# Side-chain changes in a minibinder against a rubrerythrin domain

The target is a bacterial rubrerythrin diiron-binding domain-containing protein.

Target sequence: MNVYKYAMKMEKDGENYYRELANKTEDVGLQNILKMLANDEVKHYNIIEQMMKTDVSAELAETDILEDAKNIFVKIKGKNLVFDFDLTQVDFYHKAQEMEEKSYKFYMNMSNKAEIESQRKIFLKLAEQEKKHMFLLENLVEFISRPKTWVENAEFNHLDEY

Starting binder: SDEELEEEIRRLLTQAQSVLEDAQFEAEDGSDAARAEVDRLAERLARLRRAAADPDSPLTREQIEWGLRVLVIHIYLFLARVNQ

This is the structural model for those sequences.
Amino acid sequence: MNVYKYAMKMEKDGENYYRELANKTEDVGLQNILKMLANDEVKHYNIIEQMMKTDVSAELAETDILEDAKNIFVKIKGKNLVFDFDLTQVDFYHKAQEMEEKSYKFYMNMSNKAEIESQRKIFLKLAEQEKKHMFLLENLVEFISRPKTWVENAEFNHLDEY
Amino acid sequence: SDEELEEEIRRLLTQAQSVLEDAQFEAEDGSDAARAEVDRLAERLARLRRAAADPDSPLTREQIEWGLRVLVIHIYLFLARVNQ
Repeated sequence: MNVYKYAMKMEKDGENYYRELANKTEDVGLQNILKMLANDEVKHYNIIEQMMKTDVSAELAETDILEDAKNIFVKIKGKNLVFDFDLTQVDFYHKAQEMEEKSYKFYMNMSNKAEIESQRKIFLKLAEQEKKHMFLLENLVEFISRPKTWVENAEFNHLDEY
Repeated sequence: SDEELEEEIRRLLTQAQSVLEDAQFEAEDGSDAARAEVDRLAERLARLRRAAADPDSPLTREQIEWGLRVLVIHIYLFLARVNQ
């Protein structure tokens, strides 16, 4: 499996996870955010697919980058986080954060090892977008985890009014 | 700790500004209503930034931090709607 196909599978798994989480979420605002994250993963998949089609050297460049990608994937997968019906909604978001951290590290490594400047820039841009996803998920976890009385002004807590 | 909260406020201000700029970019070709909504989001960020810089602000540091997190979520709700 070349590095592009590995990245495309990673993005597809992310899309599926976000759509599954959206299906388990009752708040319409949160559902829409999760669907947006799923759609962003589709955009990333399409970018990588296009890079693969235009990169004549892709099959020849599967050495160190692929080994680093596999090593990162094994470390994250070694935690063996299993979906459990008894897990809180927060636990599902924490797993999403781990997925985004994996994708961020993967694209940073690909950016650092890219020999073609246009490829390096695309991988860096993908890494930056995954970092924005990590920030959003962190923010959602903080929002879900806090008692509403922690903030003394209740209008800050009305997500459904948007 | 107080130091951690101040660092978090600074981080949230930077990241809220970044995602607001993404929303402004998406609104450029949008409806007048979409641009007006982005302008309201920008004004909310400006108010929270002023509150964060004002030692006499009536908002607590925790309220400023929470207001920034809610604002980020509202900006992403806007982005989710315009990308449908």

Every structure and outcome here is a computer prediction, and none has been tested by experiment.

## R44P and Y76R

With R44P and Y76R present, the binder's hold on the target is predicted to loosen sharply. In the baseline, our starting design, Tyr76 on helix 3 lies against the target's Ile33, Met36 and Leu136, while Arg44 on helix 2 only grazes target Tyr162. The mutant cannot be placed reliably. Arginine brings charge to a greasy patch and proline disrupts helices, so either could be responsible.

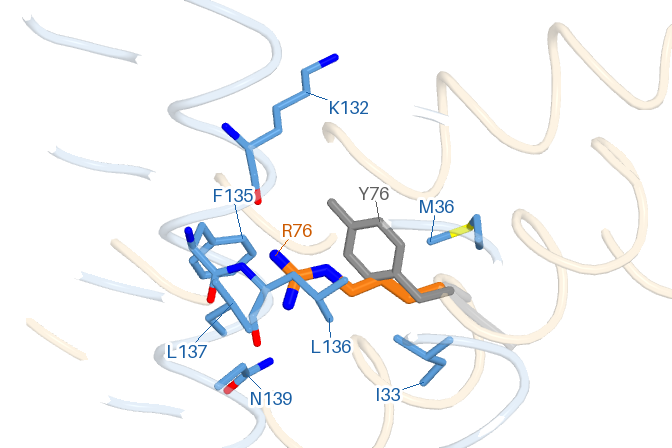
Y76R overlaid on the baseline pose near Ile33, Met36 and Leu136, with the old side chain gray, the new one orange and target residues blue. Here and below, any dashes link polar atoms that lie close in one sampled model; the text counts only contacts that most of the models share.

## L12A and L77I

For binding, L12A with L77I presumably makes the binder inferior to the baseline. Leu12 on helix 1 rests on the target's Phe135, and Leu77 on helix 3 meets its Gly29, Ile33 and Tyr162. The mutant's position is uncertain. Alanine gives up hydrophobic surface, while isoleucine branches closer to the backbone than leucine, and either might spoil the fit.

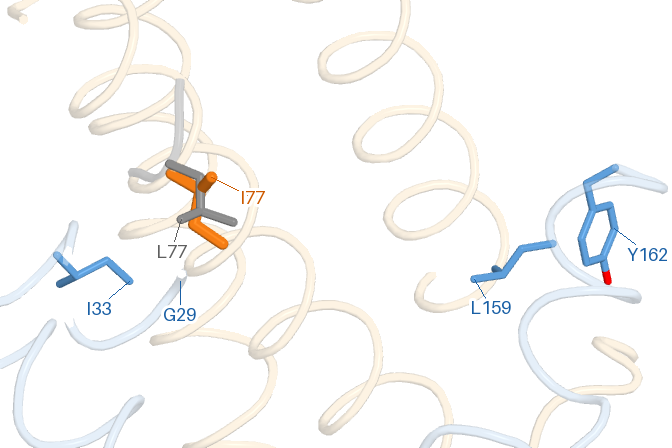
L77I with target residues Gly29, Ile33, Leu159 and Tyr162.

## E8Y and A80T

In silico, the E8Y and A80T mutant's affinity is on par with the baseline. Glu8 on helix 1 sits near the target's like-charged Glu138, which the new tyrosine hardly reaches. On helix 3, Thr80 keeps alanine's contacts with target Asn32 and Met36 and also touches Ile33. Both changes look helpful on paper, yet together they bring no clear gain, and the baseline stays.

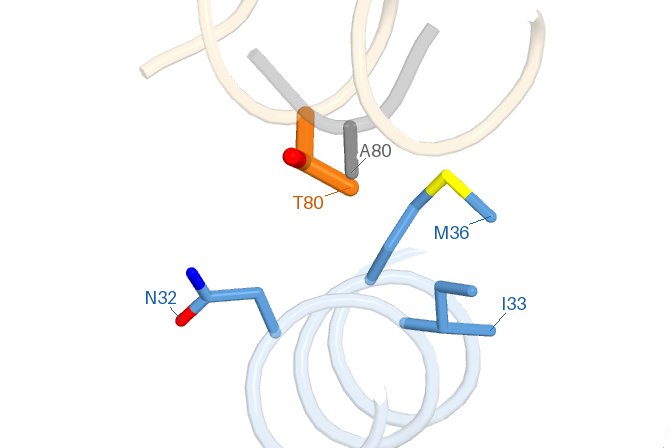
A80T beside the target's Asn32, Ile33 and Met36.

## S31T

Mutant S31T is predicted to preserve affinity. This binder position lies in a loop, where neither serine nor threonine makes lasting contact with the target. Elsewhere, the binder's His74 and Leu77 stop leaning on target Tyr162, with no evident cost. The change is not kept.

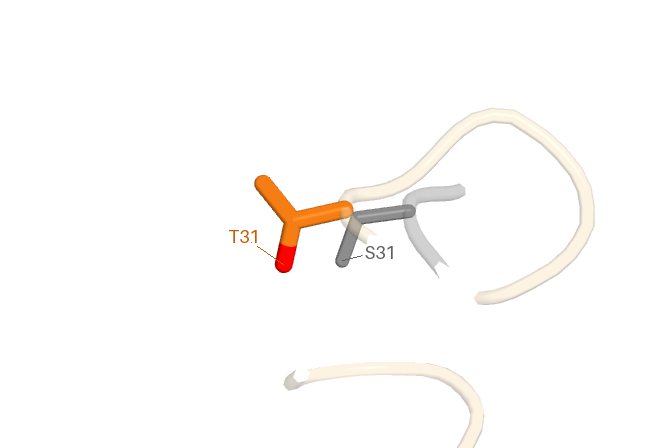
S31T, with no target residue near enough to draw.

## H74V and R81F

Given H74V and R81F, the binder's grip is expected to weaken. Both original residues sit on helix 3 and engage the target's Tyr162: His74 rests against it, and Arg81 hydrogen-bonds to its backbone. No trustworthy arrangement emerges for the mutant. Phenylalanine cannot make that bond and valine has less reach than histidine, so both are suspects.

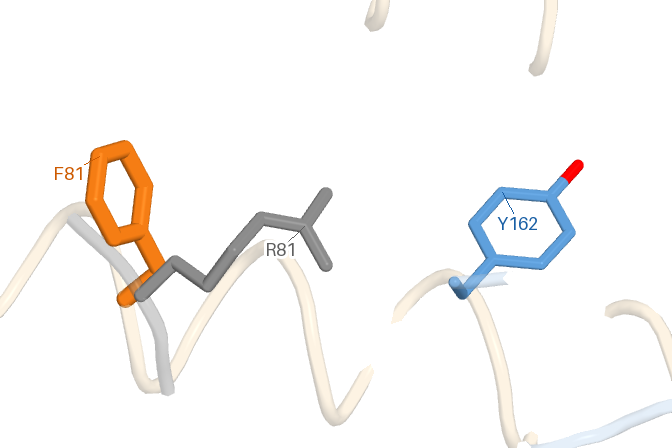
R81F overlaid on the baseline pose next to target Tyr162.

## R69Q and R81K

The pair R69Q and R81K presumably leaves the binder a poorer partner than the baseline. Arg69 on helix 3 hydrogen-bonds to the target's Asn139 and lies along Glu142, though it is also near the positive Arg146. The mutant's docking is unresolved. Glutamine removes a charge beside an acidic residue, while lysine at 81 keeps its charge but may miss the backbone of target Tyr162. Their effects cannot be separated.

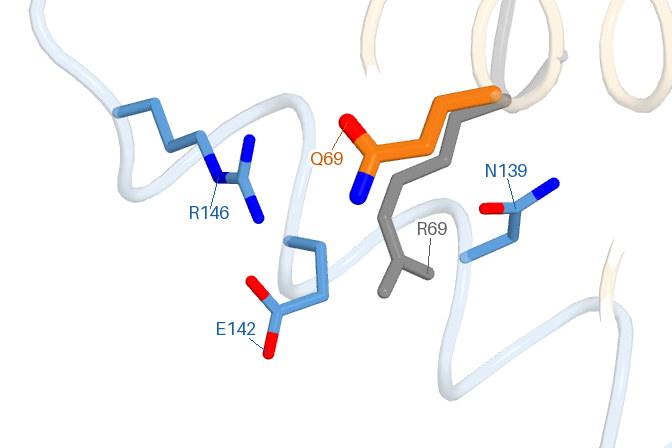
R69Q overlaid on the baseline pose among target Asn139, Glu142 and Arg146.

## Q15H and L77V

The computed affinity of the Q15H and L77V mutant declines relative to the baseline. Gln15 on helix 1 leans on target Phe135, and Leu77 covers the patch around target Ile33. Again there is no dependable structure. Both replacements of Leu77 branch near the backbone, hinting that leucine's shape matters, but each comes with a second change beside Phe135 that could equally be the cause.

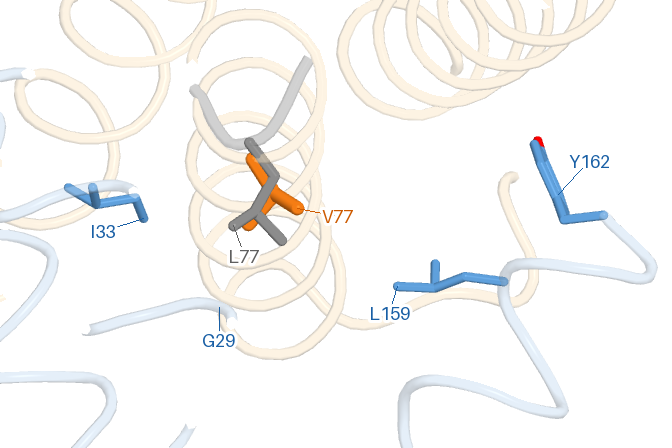
L77V facing the target's Gly29, Ile33, Leu159 and Tyr162.

## D22N

Mutant D22N comes out as affinity-lowering in the prediction. Asp22 on helix 1 forms a salt bridge with the target's Lys132, and with asparagine the binder finds no convincing placement. Because the two side chains are nearly the same size, this single change points to the negative charge as the useful feature.

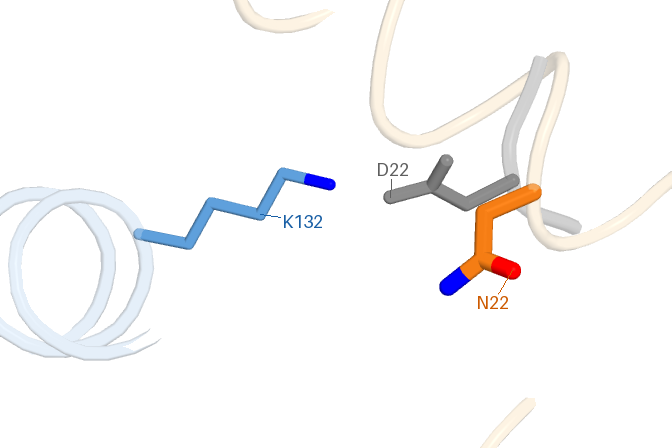
D22N next to target Lys132.

## R44E and A80E

Provided R44E and A80E are present, the modelled hold on the target loosens greatly. Arg44 is peripheral, whereas Ala80 sits snugly against target Asn32 and Met36. The mutant's binding geometry is unclear. A spot that accepts threonine may be too tight or too oily for glutamate. However, both mutants that replace Arg44 fare very poorly, so its loss cannot be dismissed.

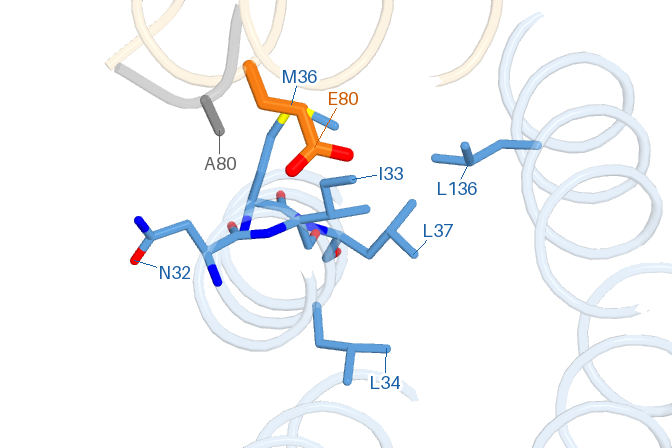
A80E overlaid on the baseline pose near target Asn32, Ile33, Met36 and Leu136.

## Q15M

In terms of binding the target, Q15M presumably makes the binder superior to the baseline. Like glutamine, methionine touches target Phe135, but its flexible, nonpolar chain probably suits an aromatic ring better. Other contacts appear too: the binder's Val19 reaches Phe135, its Arg69 forms a salt bridge with Glu138, and its Ile73 meets Asn139. This mutant becomes the baseline.

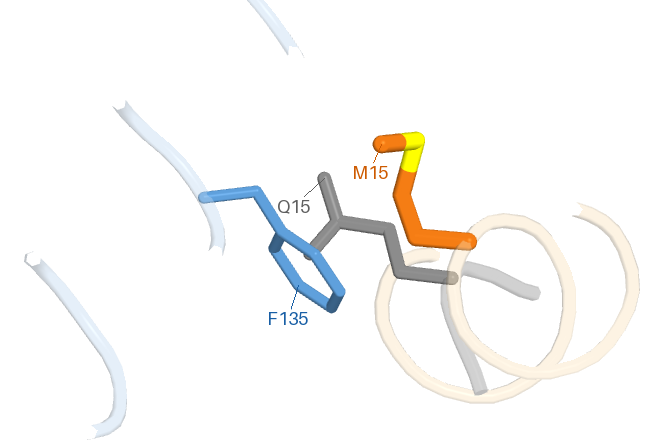
Q15M against target Phe135.

## A16T and L79M

In silico, adding A16T and L79M improves affinity greatly over the baseline. Position 16 on helix 1 only brushes target Phe135, and position 79 on helix 3 only brushes target Met36, both before and after. The binder's Ala80 even loses touch with target Ile33. These contacts do not explain the gain, and neither change can claim it alone. Both join Q15M in the new baseline.

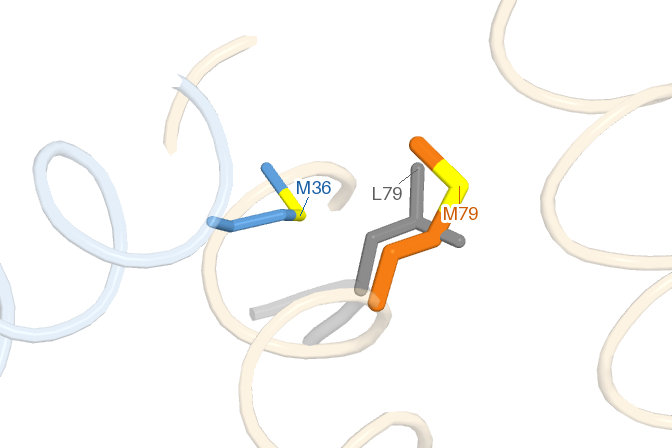
L79M near target Met36.

## Y76M

Mutant Y76M is predicted to be strongly affinity-lowering. Methionine keeps tyrosine's contacts with target Ile33 and Leu136 and reaches Leu140, but lets go of Met36. The binder's Val19 picks up target Lys132 and Leu136, evidently without compensating. Taken with the earlier arginine mutant, this suggests that the patch needs a broad aromatic ring, and that being hydrophobic is not enough.

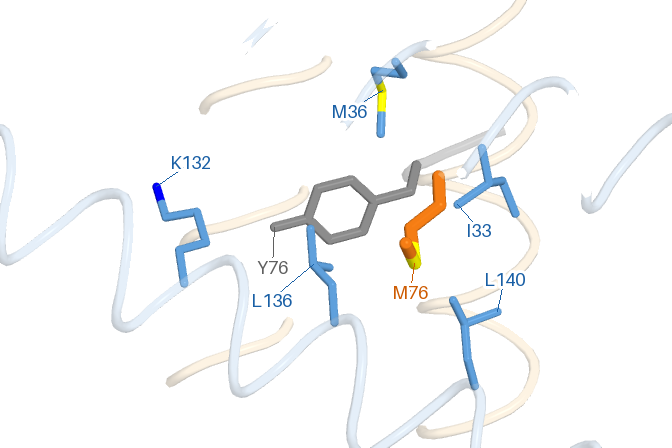
Y76M among the target's Ile33, Met36, Lys132, Leu136 and Leu140.

## T16W

With T16W in place, the binder's hold is expected to slacken markedly. Threonine skims target Phe135, while tryptophan makes no consistent target contact at all. The binder's Ala80 regains target Ile33, and its Glu65 is no longer near the like-charged Glu142, but neither explains the drop. Since alanine and threonine both work here, tryptophan may simply crowd the binder's own helices.

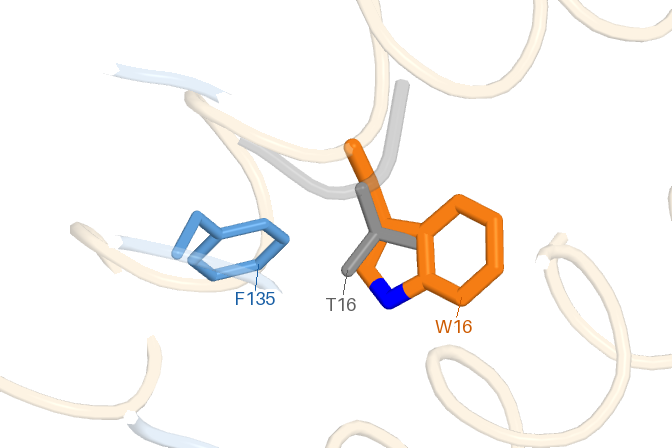
T16W near target Phe135.

## E37L

As a binder, the E37L mutant is presumably a match for the baseline. Glu37 on helix 2 scarcely reaches target Tyr162, and leucine has no regular partner on the target. The binder shifts: its Arg47 hydrogen-bonds to the backbone of target Leu159, its Ala80 touches Ile33, and its Glu65 leaves the vicinity of Glu142. The rearrangement yields no clear benefit, so the baseline stands.

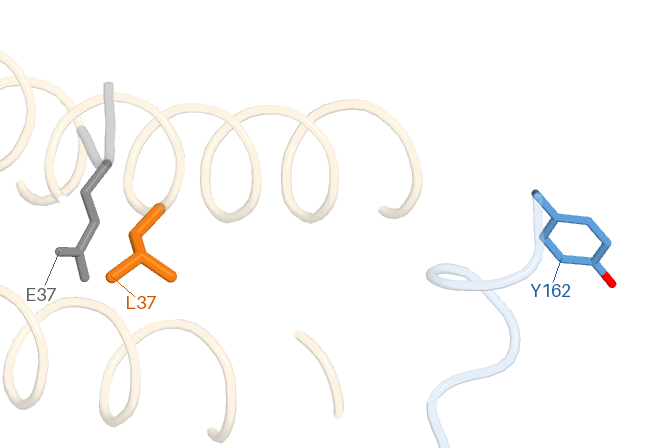
E37L with target Tyr162.

## D22W

The D22W mutant's computed affinity falls far below the baseline. Aspartate both touches target Lys132 and pairs with its charge. Tryptophan keeps the touch but loses the salt bridge, and the binder shifts, with its Glu65 again parting from target Glu142. As with asparagine, the likely problem is the missing negative charge, perhaps compounded here by bulk.

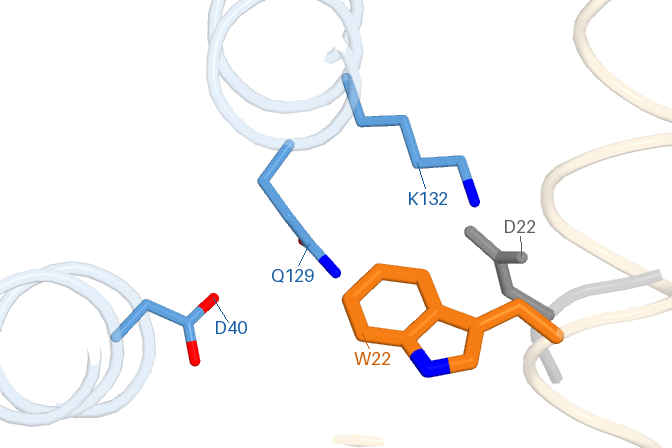
D22W with the target's Asp40, Gln129 and Lys132.

## The resulting design

The best design carries Q15M, A16T and L79M. It is predicted to bind far better than the starting binder, and its interface is modelled with confidence.

Final binder: SDEELEEEIRRLLTMTQSVLEDAQFEAEDGSDAARAEVDRLAERLARLRRAAADPDSPLTREQIEWGLRVLVIHIYLFMARVNQ

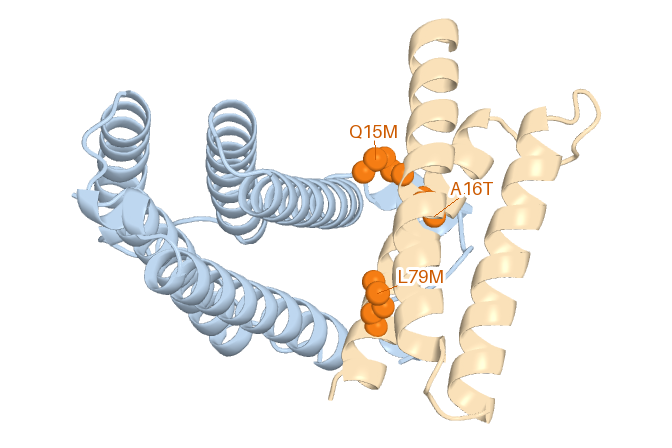
The final complex, with the target pale blue, the binder pale orange and the side chains that differ from the start as orange spheres.

## What this target wants

The predictions favor a binder that covers the target's hydrophobic patches with well-fitted side chains from helices 1 and 3. On helix 1, Leu12, Met15 and Val19 gather around target Phe135, with methionine preferred to glutamine at 15. Position 22 needs a negative charge for target Lys132, and Arg11 pairs with target Glu138.

On helix 3, the clearest preference is for aromatic Tyr76 against target Ile33, Met36 and Leu136. Trp66 and Ile73 cover the region around target Phe143, though neither is varied here. Paired changes give weaker support for keeping Leu77, a small residue at 80, Arg69 beside target Glu138 and Asn139, and His74 and Arg81 at target Tyr162. Thr16 and Met79 are favored together, for reasons their contacts do not reveal.

The changes to avoid, on these predictions, are neutralizing Asp22, giving up the ring at 76 and putting a bulky residue at 16. Charge at 80 and proline or glutamate at 44 also look risky, although neither position is changed alone. The changes tried at binder positions 8, 31 and 37 offer no clear predicted gain.